Biochemist: The target is a DDE-type integrase/transposase/recombinase from Bacillaceae, possibly just one domain of it.

Its sequence: MRKLGLKCQSRLKRKQPVKVKKATSAGYIYENLLKRDFSTTRLNEKWVADVTEIAVDDEKLFVSAIMDVHNNGIVGYQISQTHDVQLVEDSLLYALEIRKIDDSLILHTDQGMPYRSTRWKTLMDTFSITPSMSRKANALDNYFSILT

The starting minibinder, 93 residues long: GDDEDEDEERRRAIRKIRIEAIKIVMKAMKKAQKEQKKFLEKYLERKDEDDEEDEEEFQAELQQFEFNVNLSFIKAFPAYRKALKKLDKLEAQ

Structure prediction before any mutation:
């Protein structure tokens, strides 16, 4: 049974999986590719993403923000009552709809649980984004940490 | 009232100031989220049109909006955190 055109497309070069520094039952950890180098030559070269908490009485709200370091623009953000993978996915998916990524992109985060998830890695693989992570003891290069 | 009533009124006033500071930040974030949704809707409407001059203008507007959101975050979050630290010190006395 022969499918027109589909077999030719299956010979296209496949994306390579995102490089993982460490994979455990607790998630994926990536190398720190920024190493304090925030210099850029173009939009969509380096993005930083972070989550912060706002406490209201007995309730907590979480804010996910993604900034393009080239122009200091917030390309995506979301607010949720839960600190989960959906929060960071929604902020990223908004940014990816608005910004066309047609060259390499490094997306830098801390080692927070949402960024270690299989779902986050799947997004990195799907959109060919190169993830980068700070070490836990060094949070100085994260967006909300810089603001404090 | 006695001295205990004055202390409780003071503590209640401090909690009220803390809650109002938090509400200011939350209002700013929710407003920015509404504007983000508006830009996405505008982008999706434009996506069906073939006008490259409009695209250049839209990209400029989007980048300015993105920068303005960052400016509002730069102002709101440090001020909010500073206010909370001050209130926590006053409550601990």
């Amino acid at each position: 049974m022969r499918k027109l055109g589909l077999k030719c497309q299956s010979r296209l070069k496949r994306k390579q999986p995102v490089k993982v520094k460490k994979a455990t039952s607790a998630g994926y950890i990536y190398e720190n590719l920024l190493k304090r180098d925030f210099s850029t030559t173009r939009l969509n070269e380096k993005w930083v993403a972070d989550v912060t908490e706002i406490a209201v009485d007995d309730e907590k709200l979480f804010v996910s923000a993604i900034m393009d370091v080239h122009n200091n623009g917030i390309v995506g953000y979301q607010i949720s009552q839960t600190h989960d993978v959906q929060l960071v996915e929604d902020s990223l998916l908004y940014a990816l709809e608005i910004r066309k990524i047609d060259d390499s992109l490094i997306l830098h985060t801390d080692q927070g649980m949402p960024y270690r998830s299989t779902r986050w890695k799947t997004l990195m693989d799907t959109f060919s984004i190169t993830p980068s992570m700070s070490r836990k003891a060094n949070a100085l290069d994260n967006y909300f940490s810089i603001l404090t | 009232g006695d001295d205990e009533d004055e202390d409780e009124e003071r503590r209640r006033a401090i909690r009220k100031i803390r809650i109002e500071a938090i509400k200011i930040v939350m209002k700013a974030m929710k407003k920015a989220q509404k504007e983000q949704k508006k830009f996405l809707e505008k982008y999706l409407e434009r996506k069906d049109e073939d006008d490259e001059e409009d695209e250049e203008e839209f990209q400029a507007e989007l980048q300015q909006f993105e920068f303005n959101v960052n400016l509002s975050f730069i102002k709101a979050f440090p001020a909010y955190r500073k206010a909370l630290k001050k209130l926590d010190k006053l409550e601990a006395q």

What is the site like?

Structural biologist: It spans strands bearing target I54, I74 and Y77, and helices bearing Y94, I98, Y143 and L147. Two binder helices lie across this largely hydrophobic surface. All structures and binding effects here are computed, not measured.

Biochemist: Each mutant faces the incumbent, the best design so far. How do the binder replacements A32L and V69R fare?

Structural biologist: They are predicted to be very harmful. A32, on helix 1, rests against target Y77, and V69, on helix 2, against target I74. The model cannot place the mutant reliably, so crowding by leucine and burial of arginine's charge are only possible explanations.

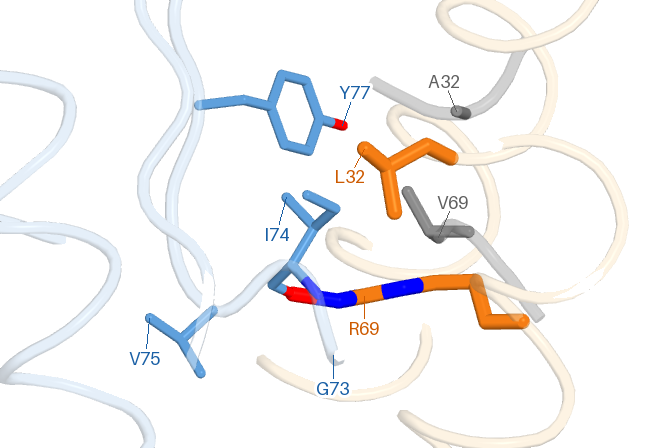
A32L and V69R near target I74 and Y77, with old side chains gray, new ones orange and target residues blue. These views use one predicted model apiece and draw its polar contacts as dashes; the text follows the consensus of the predictions, so the two can differ.

Biochemist: What about Q36M with F73M?

Structural biologist: That ranks far lower, with no dependable structure. Q36 originally hydrogen-bonds to the backbone of target Y77, while F73 meets target I74, Y77 and Y143. Methionine offers neither an amide nor a ring, and either loss could matter.

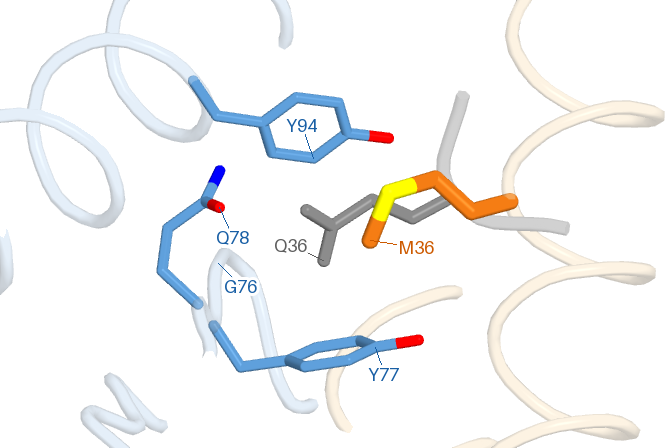
Q36M overlaid on the earlier pose, beside target Y77 and Y94.

Biochemist: And I22S alone?

Structural biologist: It is much less likely to bind, by the model. I22, on helix 1, covers target A55 and V56. Small, polar serine probably leaves that greasy patch exposed.

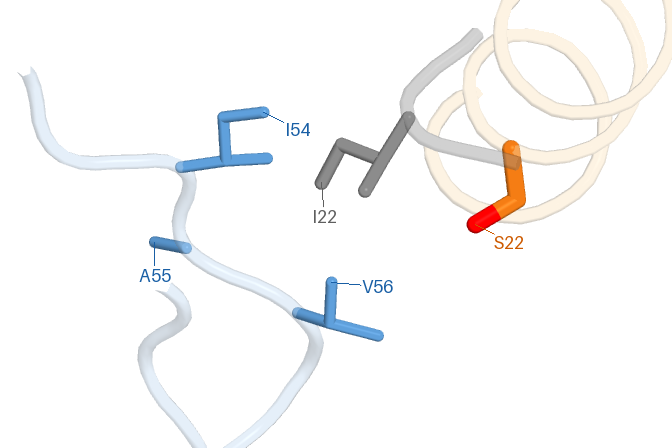
I22S overlaid on the earlier pose, near target A55 and V56.

Biochemist: Q63N together with E66M?

Structural biologist: The pair is predicted to be strongly deleterious. On helix 2, Q63 touches target L43, and E66 lies along target G73 to V75, forming a salt bridge with R99. Methionine cannot keep that bridge, though the shorter asparagine may contribute too.

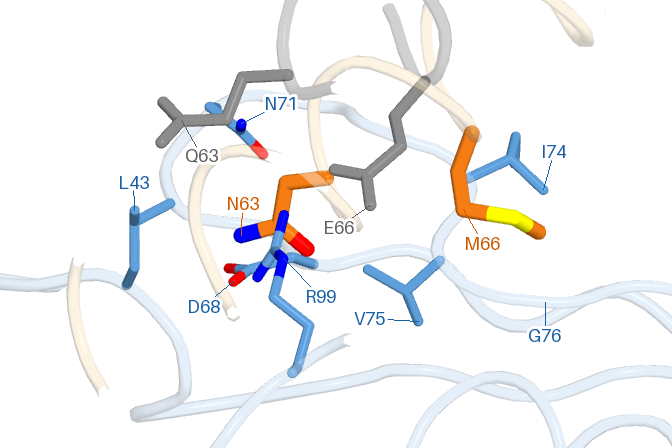
Q63N and E66M overlaid on the earlier pose, with target L43, I74 and R99.

Biochemist: How about L44K and R81Y?

Structural biologist: They rank much lower. L44 only grazes target E97, whereas R81 hydrogen-bonds to target T52 and contacts T148. A rigid tyrosine may not reproduce arginine's reach, but the replacements' effects cannot be separated.

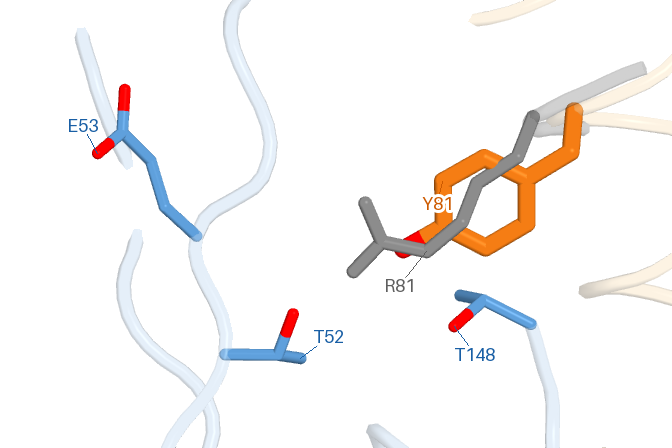
R81Y overlaid on the earlier pose, near target T52 and T148.

Biochemist: F39Q with N70T?

Structural biologist: This mutant is predicted to be very harmful. F39 is peripheral, but N70 hydrogen-bonds to target Y143 and the backbone of N72. Shorter, branched threonine might fail to span them, although the mutant's placement is too uncertain to tell.

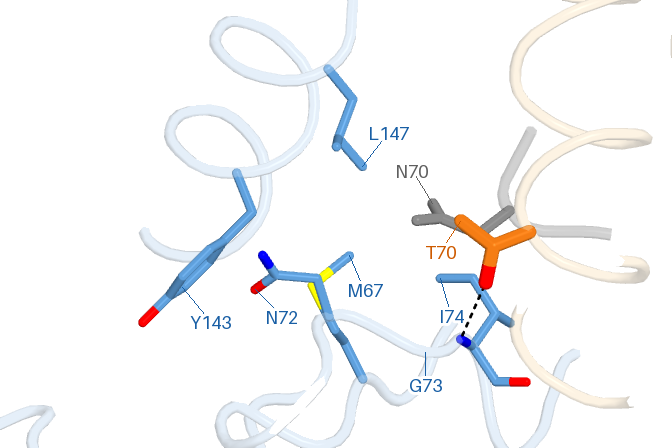
N70T among target N72, I74 and Y143.

Biochemist: What do L40F and E66A do?

Structural biologist: They make binding far less likely, by the model. Alanine gives up the salt bridge to target R99, and phenylalanine may be too bulky where L40 meets target Y94.

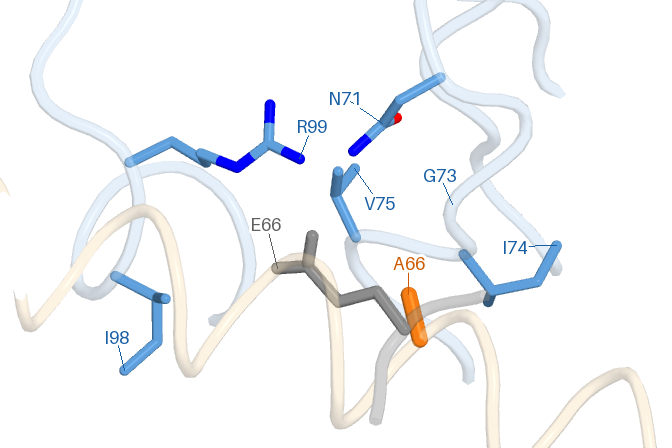
E66A overlaid on the earlier pose, beside target I74, V75 and R99.

Biochemist: And N70D plus F73R?

Structural biologist: The prediction is strongly deleterious. Aspartate cannot donate asparagine's hydrogen bond to the backbone of target N72, and arginine brings charge to where a ring lay against target I74 and Y77. Either could explain it.

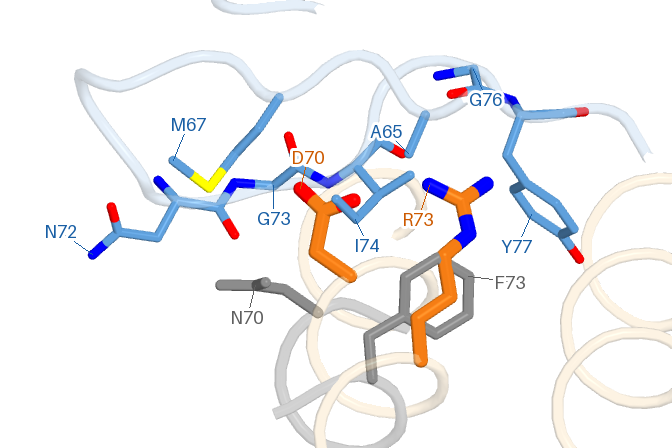
N70D and F73R overlaid on the earlier pose, with target N72, I74 and Y77.

Biochemist: Q63R by itself?

Structural biologist: It ranks far lower. Glutamine's contact with target L43 hardly explains so large a drop. Arginine's length or charge may fit poorly near target R99, but that is conjecture.

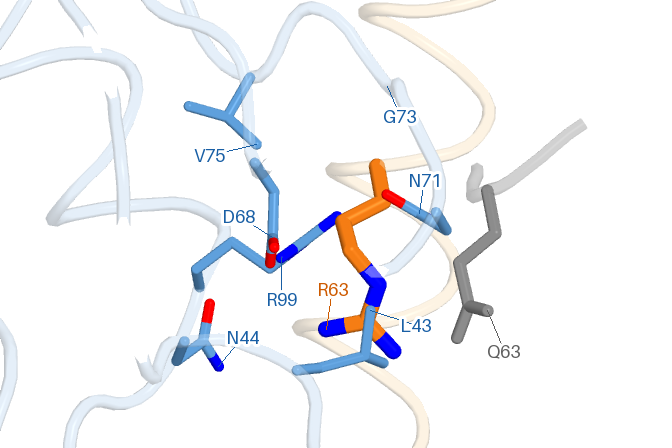
Q63R overlaid on the earlier pose, near target L43, D68 and R99.

Biochemist: What happens with M26Q?

Structural biologist: It is predicted to be very harmful. M26, on helix 1, leans against target L61. Glutamine is similar in size, so its polarity is the likelier problem.

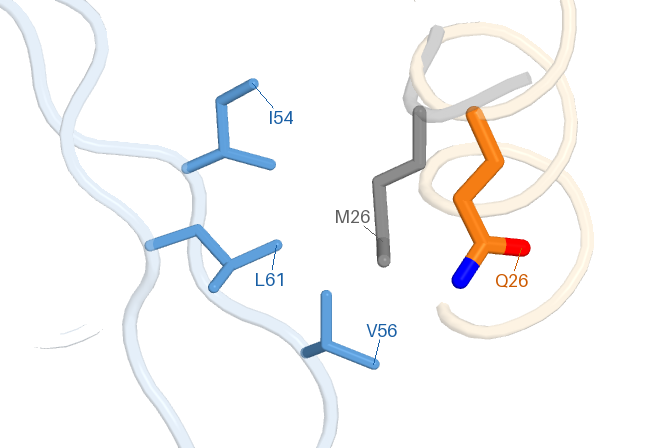
M26Q overlaid on the earlier pose, beside target V56 and L61.

Biochemist: L62F and E66Y?

Structural biologist: That mutant is far less likely to bind, by the model. L62 sits against target I98, and E66 pairs with neighbouring R99. The rings may crowd this corner, and tyrosine lacks the bridging charge.

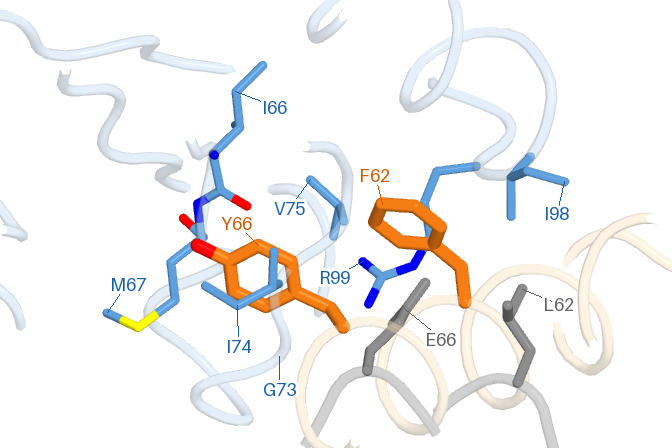
L62F and E66Y overlaid on the earlier pose, with target I74, I98 and R99.

Biochemist: How does F77H do?

Structural biologist: It ranks much lower, so the starting design remains the incumbent. Binder F77 nestles among target T52, I54, F144 and L147. Histidine is presumably too small and polar for that hollow.

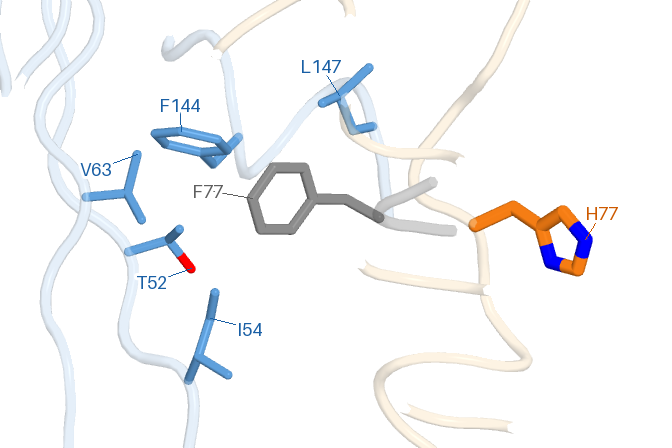
F77H overlaid on the earlier pose, among target T52, I54, F144 and L147.

Biochemist: And Y43R?

Structural biologist: It is predicted to be very beneficial, and becomes the incumbent. On helix 1, tyrosine touches target E97 and I98 and hydrogen-bonds to the E97 backbone. Arginine still touches both but bonds to the I98 backbone instead. Its flexible, positive side chain may suit the carbonyls at that target helix's end, despite target K100 nearby. Elsewhere, binder L44 settles against target E97, while Q33 loses a backbone hydrogen bond to target Y77 and F73 loses contact with target Y143.

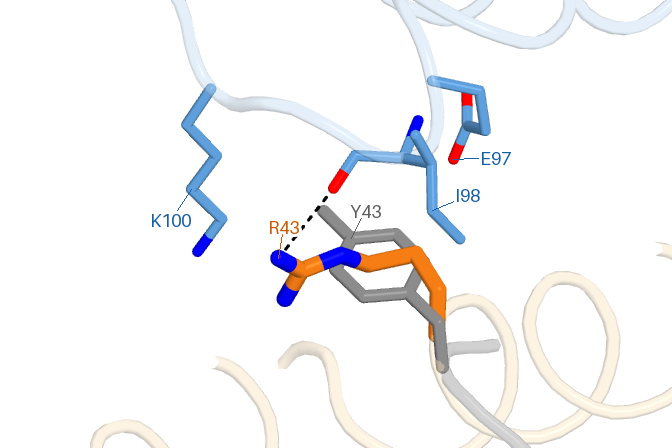
Y43R beside target E97, I98 and K100.

Biochemist: On that background, M29L with L44R?

Structural biologist: The pair is predicted to be helpful, and both join Y43R in the incumbent. L29 keeps methionine's contacts with target V63, Y77 and I79, though not I54. R44 turns a nonpolar contact with target E97 into a salt bridge. The lost Q33 and F73 interactions return, while R43 leaves E97. Charge pairing plausibly helps, but neither replacement is tested alone.

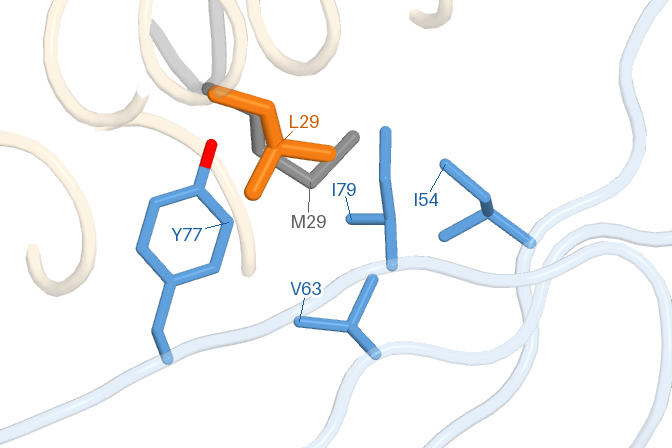
M29L among target I54, V63, Y77 and I79.

Biochemist: What about M26K with N70T?

Structural biologist: It ranks lower, so neither is kept. K26 touches target V56 instead of L61. T70 bonds to the backbones of target N72 and I74 but no longer reaches Y143. Binder F73 trades target Y143 for I74, and F77 loses target T52 and F144. That looser aromatic packing may outweigh a new salt bridge from R81 to target D141.

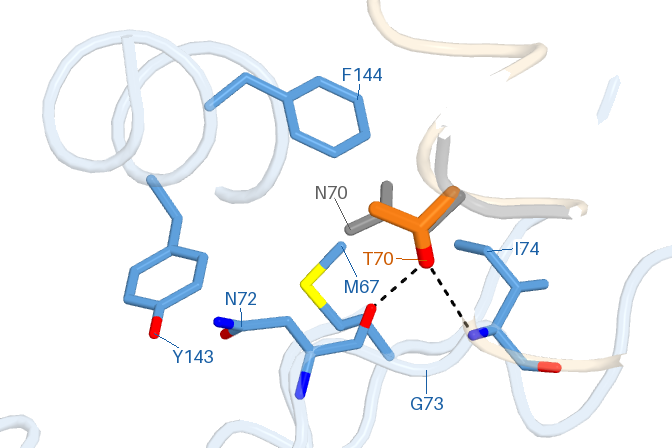
N70T with target M67, N72, I74 and Y143.

Biochemist: And F73I?

Structural biologist: It is predicted to be strongly deleterious. Phenylalanine presses against target Y77 and Y143, whereas isoleucine only skims I74, Y143, F144 and L147, apparently too short to fill the space. Binder Y80 also loses its hydrogen bond to the backbone of target A55.

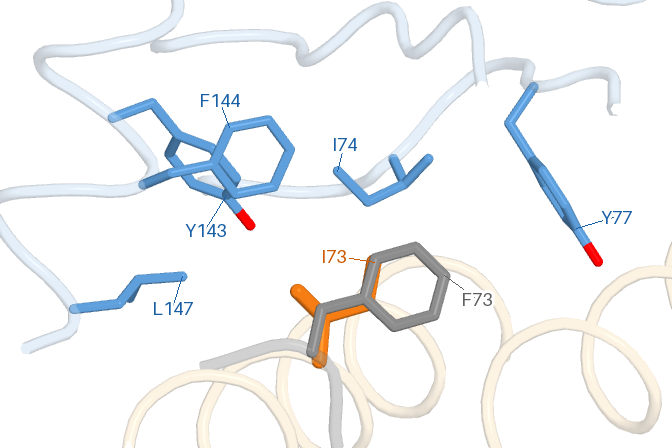
F73I among target I74, Y77, Y143, F144 and L147.

Biochemist: What does Q36R do?

Structural biologist: Binding becomes far less likely, by the model, and no trustworthy arrangement emerges. Q36 fits between target Y77 and Y94, hydrogen-bonding to the Y77 backbone. Arginine is probably too long to preserve that geometry.

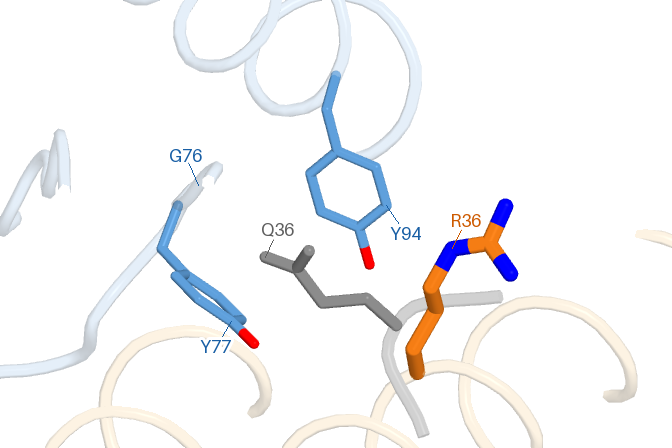
Q36R overlaid on the earlier pose, near target G76, Y77 and Y94.

Biochemist: Which design comes out best?

Structural biologist: The one carrying M29L, Y43R and L44R, which ranks far higher than the start and has a confidently predicted interface.

Its sequence: GDDEDEDEERRRAIRKIRIEAIKIVMKALKKAQKEQKKFLEKRRERKDEDDEEDEEEFQAELQQFEFNVNLSFIKAFPAYRKALKKLDKLEAQ

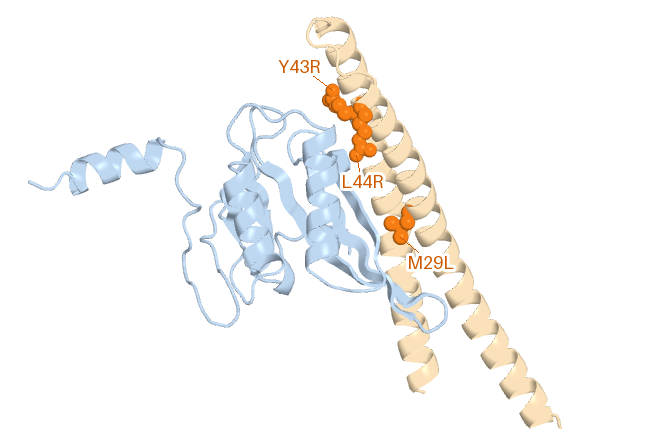
The final complex, target pale blue and binder pale orange, with the M29L, Y43R and L44R side chains as orange spheres.

Biochemist: So what does this target want from a binder?

Structural biologist: The predictions favor a hydrophobic core: binder I22, M26 and L29 against the target's strands, and phenylalanines at 73 and 77 reaching its Y143 to L147 helix. Around these, they favor amides at binder 36 and 70 for hydrogen bonds to the target backbone, and glutamate at 66 opposite target R99, although 66 and 70 only change alongside other positions. At the edge, they favor arginine at 43, and possibly 44, facing target I98 and E97. They argue against polar side chains at binder 22, 26 or 77, losing the ring at 73, and arginine at 36 or 63.